# Side-chain swaps in a minibinder against a CinA family protein

The target is a bacterial CinA family protein, possibly a single domain of it.

Target sequence: MDELVKKLIANNLTIASCESLTGGLFAASLTKVSGVSKVYKGSLITYQNDAKIRLLGLFNEEIGRYGVISEYTASFMALKTKELLDVDIALSFTGNAGPDTLEGKKVGLVYIGICIKDKIKVFECNFNGNRDEIRNQSIDFAKKILLDYLSGKDLI

Starting binder sequence: MTRAKLLALGIRKLLEYRDKIKKKKKKKKKKKKKVVFGEPLLISPDVFIVAAIRYDENGIRYLEGEIVRLTDEQLEEAEQ

A model of the two together, with the target as the first chain:
């Protein structure tokens, strides 16, 4: 996380997250870094469906149509968080850390969204391991994608 | 505006996005494989996401898209 925060500061880019399955783990990992308040504005922890509705304005109809473990919900979470917190970069994390299936979807299915300017990417990840390992892999994946972006790789 | 009308407008915007993506492929060494597009994602009556479906070097599927924000004029035109 030190490298990521250093690059965000150097580029004068602000960041936020919207976290479901990760429960704030991205924010917790990022805020271990001294000086992070220069670039990190905050996060929305939308763990349950009702939190997504109340905090983000996600409609019950769209939850019924797509589910919350979906490209749609990851897109919605990232875009709304970017708007609400007025940041340059917003991440989203929604998926199934297990141990049980959710929405008929397997353990380890995680959608990770990134919204920058008017661009969005949503990755469909299939992680292995227990609950903690899936949550940690989600954070590591997001960090890698951000570092690649800030290095000029895979520009959005 | 009805959901059906919003989706129709979203499809028009998806086609514009498709043309933009095809231009980028011509400027770079292009793959022969067709680009696959996702359904327009309706965020609000005036905001859509239009996206291509991509796979990275490790086979991870991802959407790569743009946020489309409609002006009041564009919404009024679509209702006529």
């Amino acid at each position: 996380m030190d490298e990521l925060v250093k690059k965000l500061i150097a580029n004068n880019l602000t960041i936020a997250s919207c976290e479901s399955l990760t429960g704030g783990l991205f924010a917790a990992s990022l805020t271990k870094v001294s000086g992070v308040s220069k670039v990190y504005k905050g996060s929305l922890i939308t763990y349950q469906n009702d939190a997504k509705i109340r905090l983000l304005g996600l409609f019950n109809e769209e939850i019924g149509r797509y589910g919350v473990i979906s490209e749609y919900t990851a897109s919605f979470m990232a875009l709304k968080t970017k708007e609400l917190l007025d940041v340059d970069i917003a991440l989203s994390f929604t998926g199934n850390a297990g141990p049980d299936t959710l929405e008929g979807k397997k353990v380890g299915l995680v959608y990770i969204g990134i919204c920058i300017k008017d661009k969005i990417k949503v990755f469909e990840c299939n992680f292995n391991g227990n609950r903690d390992e899936i949550r940690n892999q989600s954070i590591d994946f997001a960090k890698k994608i951000l570092l690649d972006y800030l290095s000029g790789k895979d520009l959005i | 505006m009805t959901r059906a009308k919003l989706l129709a407008l979203g499809i028009r915007k998806l086609l514009e996005y498709r043309d933009k993506i095809k231009k980028k492929k011509k400027k770079k060494k292009k793959k022969k494989k067709k680009v696959v597009f996702g359904e327009p994602l309706l965020i609000s009556p005036d905001v859509f996401i239009v996206a291509a479906i991509r796979y990275d070097e490790n086979g991870i599927r991802y959407l790569e898209g743009e946020i489309v924000r409609l002006t009041d004029e564009q919404l009024e035109e679509a209702e006529q």

All structures and binding effects here are computed, and none has been measured.

## Step 1: E to Q at position 39

This swap leaves predicted binding about unchanged, so the starting design remains the running best. Binder E39 sits in a loop and only grazes target Y66, while Q39 makes no lasting contact. There seems to be little to lose here.

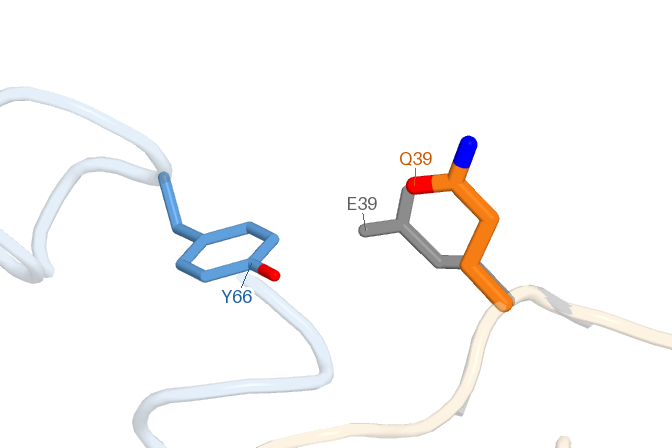
E to Q at position 39 beside target Y66, with the old side chain gray, the new one orange and target residues blue. Dashes in these pictures mark polar contacts in a single prediction; the text goes by what most predictions agree on, which may be fewer bonds.

## Step 2: R to D at position 3, I to A at 67, R to Y at 69

Together these swaps are predicted to impair binding and are dropped. In the binder's first helix, D3 loses the salt bridge to target E62. On its third strand, A67 keeps a backbone hydrogen bond to target D118 but stops packing against it. Y69 trades salt bridges to target E83 and D118 for a hydrogen bond to E83. The lost charge pairs may outweigh gains elsewhere, including a bridge from binder E39 to target R65, but no swap is isolated.

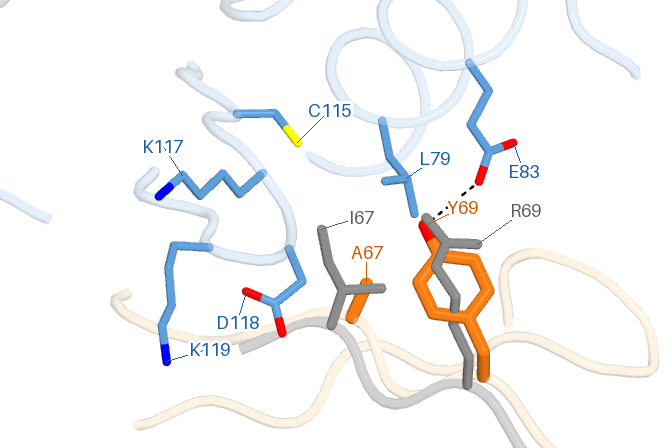
I to A at position 67 and R to Y at 69, with target L79, E83 and D118.

## Step 3: L to K at position 63

The variant scores far below the running best and is discarded. Binder L63, on the third strand, lies against target E71 and forms a backbone hydrogen bond with V122. With K63, the binder cannot be placed reliably. Although E71 is acidic, partly burying a charge beside the paired strands may be too costly.

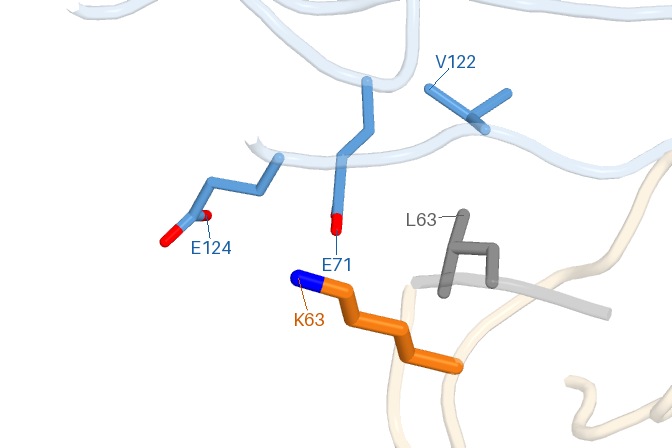
L to K at position 63, overlaid on the earlier pose, with target E71, V122 and E124.

## Step 4: L to M at position 42, Y to T at 62, E to Q at 64

Predicted binding holds steady, and the running best stays. On the binder's first strand, M42 preserves a backbone hydrogen bond to target Y72. On the third, T62 still rests against target K121 and F123, and Q64 against K121. With these contacts intact, the ring at 62 appears dispensable.

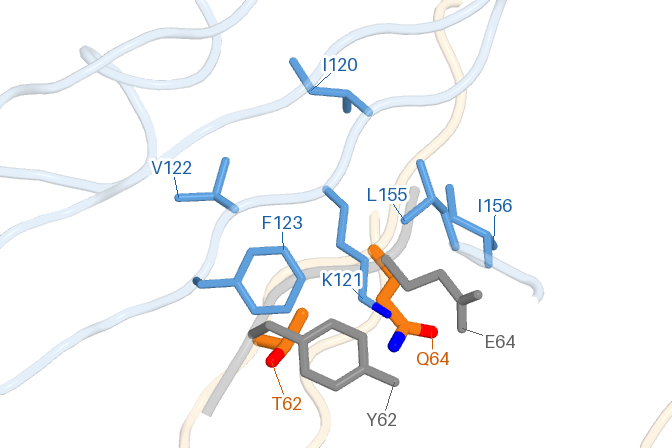
Y to T at position 62 and E to Q at 64, with target K121 and F123.

## Step 5: E to N at position 64

The swap scores level with the running best and is not kept. Binder N64 leans on target K121 as E64 does, suggesting that a shorter, neutral side chain is enough.

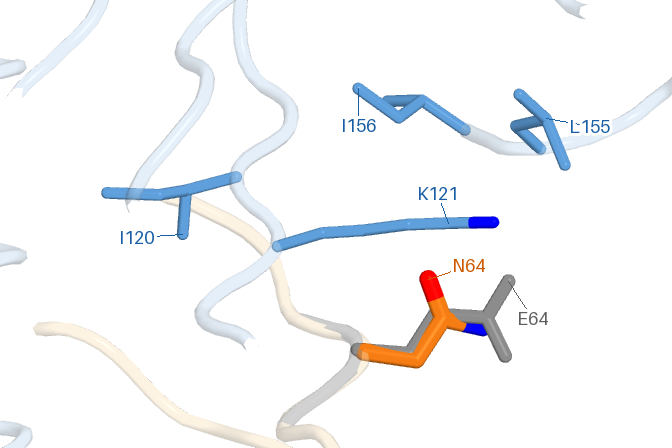
E to N at position 64, with target I120 and K121.

## Step 6: L to F at position 63

No clear change in binding is predicted, so L63 stays. Binder F63 retains the leucine's contacts and adds packing against target V122, while binder R61 loses its salt bridge to target E71. The site seems to accept a larger nonpolar group without rewarding it.

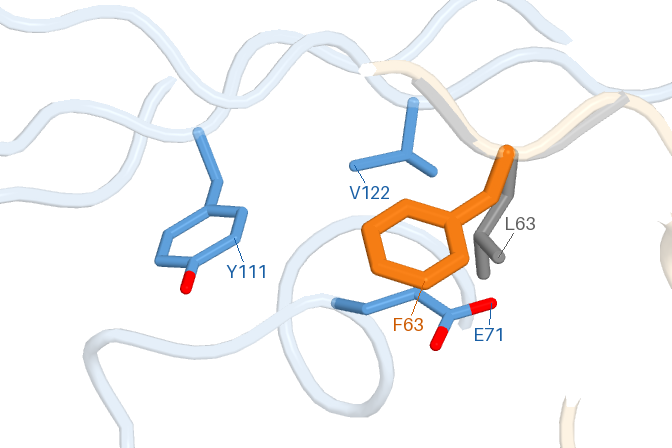
L to F at position 63, with target E71, Y111 and V122.

## Step 7: E to L at position 66

This swap is predicted to impair binding and is set aside. Binder E66, on the third strand, lies along target K119 and forms a salt bridge with it. L66 gives up both contacts and touches target D118 instead. A nonpolar side chain is probably a poor partner for these charged residues.

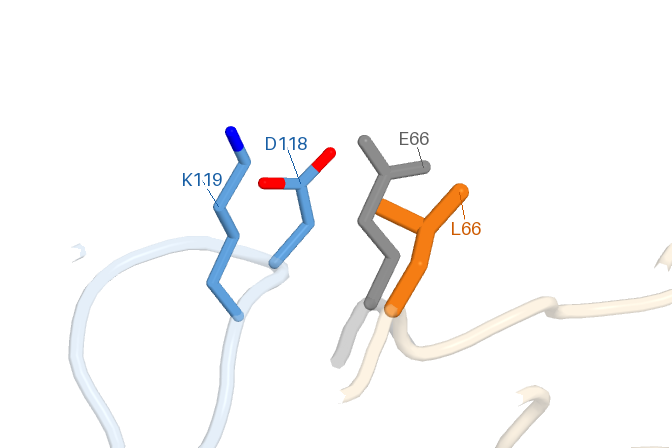
E to L at position 66, with target D118 and K119.

## Step 8: L to M at position 41, R to K at 61, E to Q at 64

The trio scores alongside the running best and is not adopted. Binder M41, on the first strand, still meets target Y72. On the third, K61 loses the arginine's salt bridges to target E71 and E124 but keeps its packing and backbone bond with E124. Q64 adds a hydrogen bond to the backbone of target L155. Either the bridges matter little or the other swaps compensate.

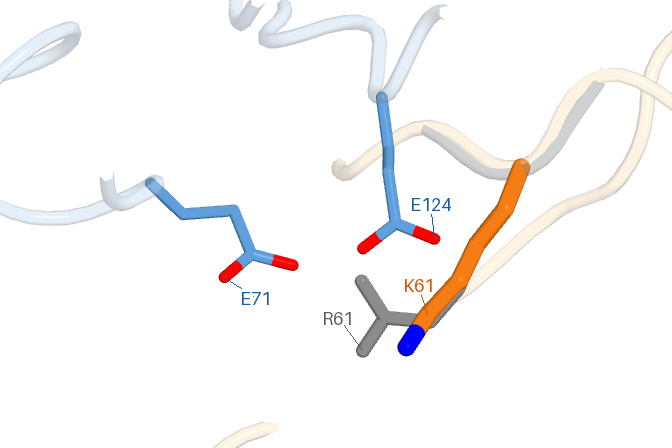
R to K at position 61, with target E71 and E124.

## Step 9: R to A at position 61, L to F at 63, R to K at 69

This combination is predicted to impair binding severely and is dropped. Binder A61 loses both salt bridges and its packing, leaving only the backbone bond to target E124. K69 holds neither target E83 nor D118, despite its positive charge. F63 makes the same contacts as in step 6, where it is neutral, so the loss of the arginines is the likelier cause.

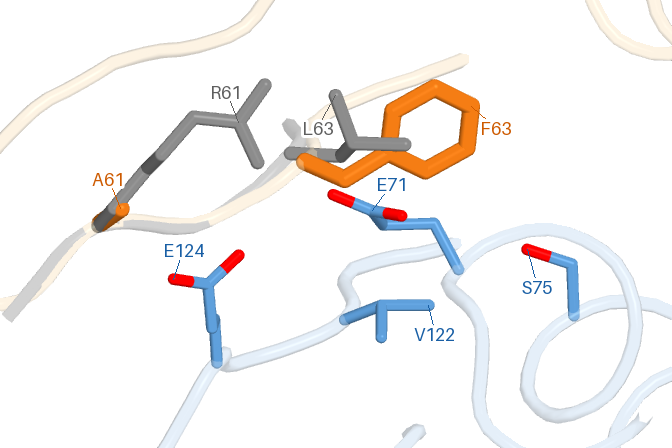
R to A at position 61 and L to F at 63, with target E71, V122 and E124.

## Step 10: L to M at position 63

Predicted binding stays about where it is, and the leucine remains. Binder M63 keeps the backbone bond to target V122 and shifts its packing from E71 to V122. Like phenylalanine, it supports a preference for sizeable nonpolar side chains here.

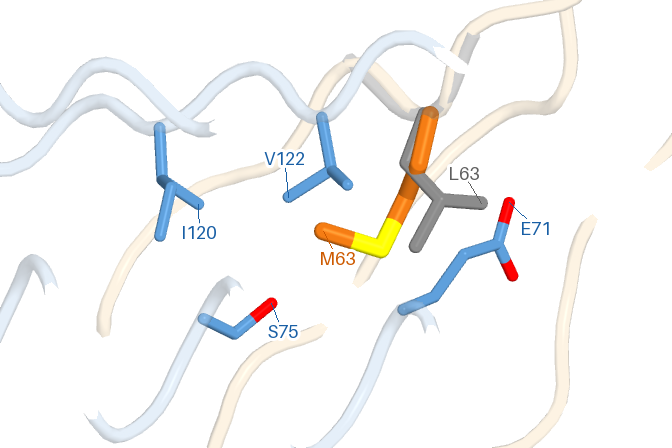
L to M at position 63, with target E71, I120 and V122.

## Step 11: K to E at position 22

The swap is predicted to improve binding and becomes the running best. Neither K22 nor E22, in the binder's first helix, keeps a hold on the target, so contacts do not explain the gain. An acid might ease repulsion within this lysine-rich stretch.

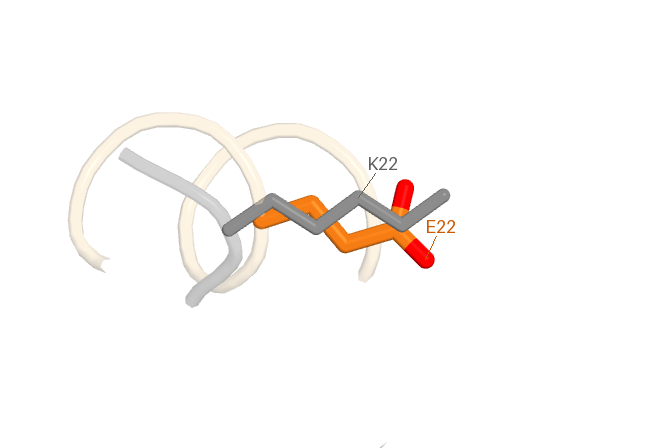
K to E at position 22, with no target residue close enough to draw.

## Step 12: V to T at position 47, I to V at 67, D to E at 72

These swaps score on a par with the running best, now carrying E22, and are not kept. Binder T47, on the second strand, skims target L79 as the valine does. V67 preserves the contacts with target L79 and D118. Position 72, in the binder's second helix, has no stable target partner either way.

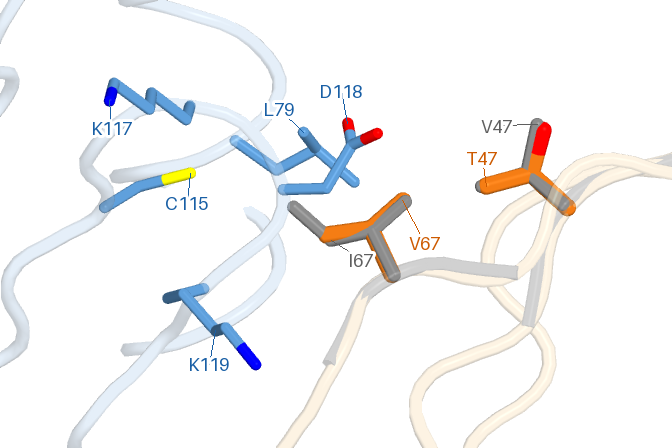
V to T at position 47 and I to V at 67, with target L79 and D118.

## Step 13: K to R at position 27, L to F at 41, I to L at 60

Binding is predicted to be much the same, so none carries forward. Binder F41 extends the leucine's contact with target Y72 to Y66 and E71, and binder E39 gains a hydrogen bond to Y66. On the third strand, L60 meets target F123 and F141 as the isoleucine does, while helix position 27 stays unengaged. The broader contact brings no net gain.

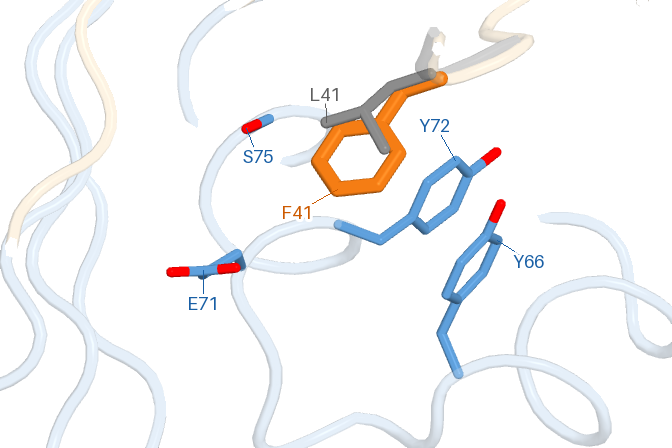
L to F at position 41, with target Y66, E71 and Y72.

## Step 14: I to V at position 67

Alone, this swap also scores even with the running best, and I67 stays. Binder V67 still packs against target L79 and D118 and keeps the backbone bond to D118. The smaller branched side chain apparently suffices.

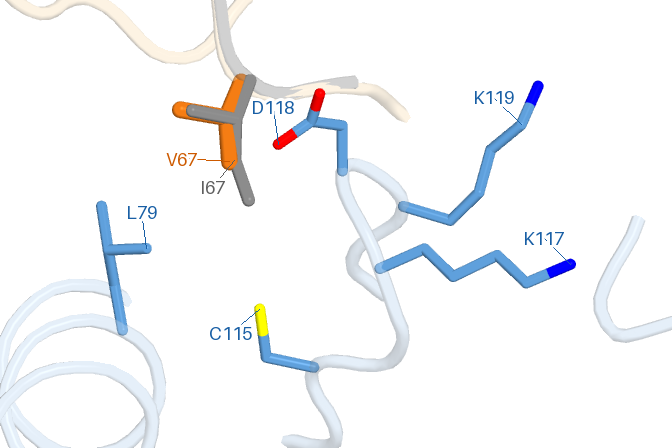
I to V at position 67, with target L79 and D118.

## Step 15: I to V at position 43, Y to W at 62, L to V at 63

The variant falls far below the running best and is discarded. Beforehand, binder I43 on the first strand covers target F76 and L79, Y62 meets target K121 and F123, and L63 lies against target E71. Afterward, no dependable binding arrangement emerges. The valines may leave gaps, or the tryptophan may crowd its neighbors, but the effects cannot be separated.

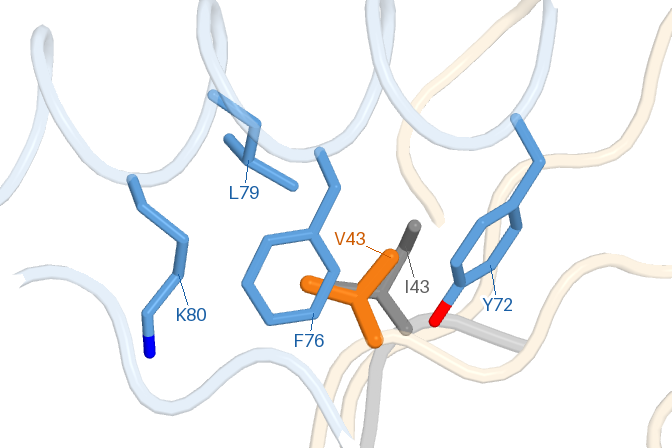
I to V at position 43, with target Y72, F76 and L79.

## Step 16: A to E at position 4

Predicted binding hardly moves, and the swap is not kept. Neither A4 nor E4, in the binder's first helix, engages the target steadily. Adding an acid to this helix evidently does not help everywhere.

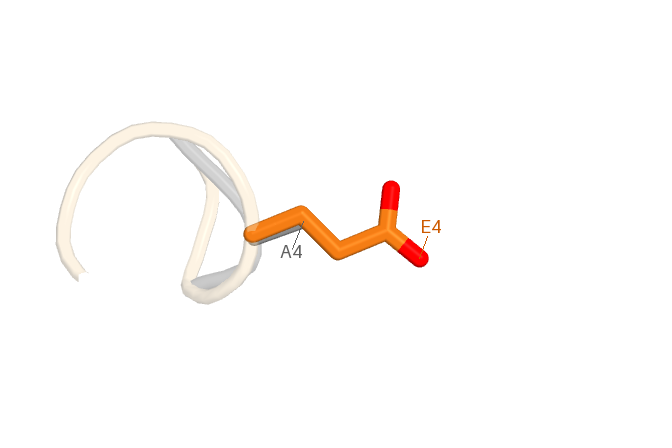
A to E at position 4, with no target residue close enough to draw.

## Step 17: A to K at position 8, L to F at 41, L to I at 42

This set scores above the running best and replaces it. Binder F41 again spreads from target Y72 onto Y66 and E71, and E39 again bonds to Y66. I42 keeps the backbone bond to Y72, while K8, in the first helix, has no lasting target contact. An aromatic ring plausibly suits the two tyrosines, and isoleucine may steady the strand. However, F41 is also present in the neutral step 13, so the credit belongs to the combination.

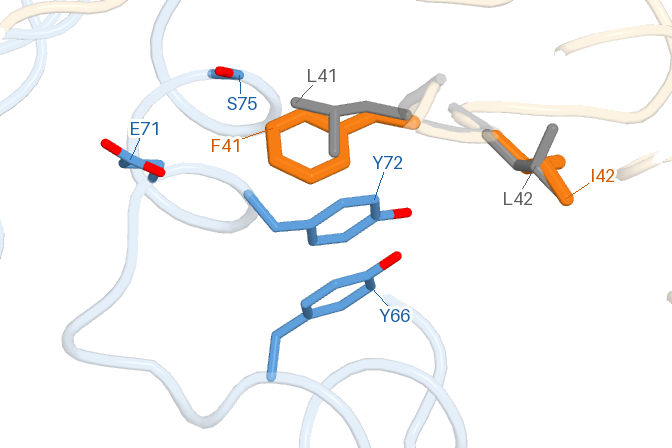
L to F at position 41 and L to I at 42, with target Y66, E71 and Y72.

## Step 18: I to L at position 60

The swap ties with the new running best and is not adopted. Binder I60 now packs only against target F141, whereas L60 also reaches F123. Either nonpolar shape appears adequate for this aromatic patch.

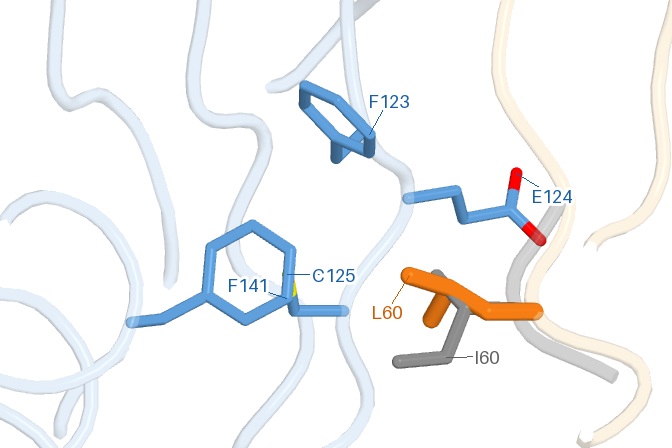
I to L at position 60, with target F123 and F141.

## Step 19: E to Q at position 39, I to V at 42, R to P at 69

These swaps are predicted to impair binding and are dropped. Binder V42 retains the backbone bond to target Y72, but Q39 loses the hydrogen bond to target Y66, and P69 loses the salt bridge to target E83. Proline may also distort the strand. Q39 is neutral in step 1, but there it has no such bond to lose, so the cause remains uncertain.

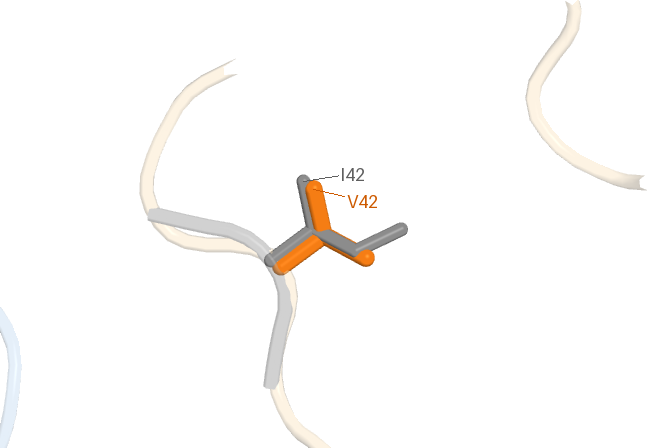
I to V at position 42, with no target residue close enough to draw.

## The final design

The overall best comes from step 17 and carries A to K at position 8, K to E at 22, L to F at 41 and L to I at 42. It scores far above the starting design, with a confidently predicted interface.

Final binder sequence: MTRAKLLKLGIRKLLEYRDKIEKKKKKKKKKKKKVVFGEPFIISPDVFIVAAIRYDENGIRYLEGEIVRLTDEQLEEAEQ

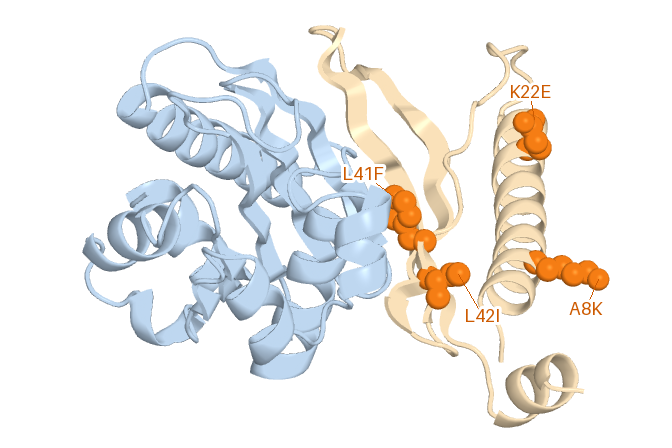
The whole final complex, with the target pale blue, the binder pale orange and the changed side chains as orange spheres.

## What this target wants

The predictions favor a binder strand that runs along the target's edge, with positions 61, 63, 65 and 67 making backbone hydrogen bonds to target E124, V122, I120 and D118.

Binder position 63 prefers a sizeable nonpolar residue (L, F or M). Position 60 takes I or L against target F141, and 67 takes I or V against target L79. The best design also lays F41 against target Y66 and Y72, and I43 against Y72, F76 and L79. Positions 62 and 64 tolerate smaller or neutral polar residues.

Among charges, the clearest preference is for binder E66 opposite target K119. The predictions also favor keeping binder R3 near target E62, a long basic residue at 61 near E71 and E124, and R69 near E83, though these are only changed in combinations. Away from the interface, binder E22 helps for reasons the contacts do not reveal.

The predictions argue against lysine at 63 and leucine at 66. They also suggest caution in replacing R69, which is lost in three lower-scoring variants, or in shrinking 43 and 63 while enlarging 62.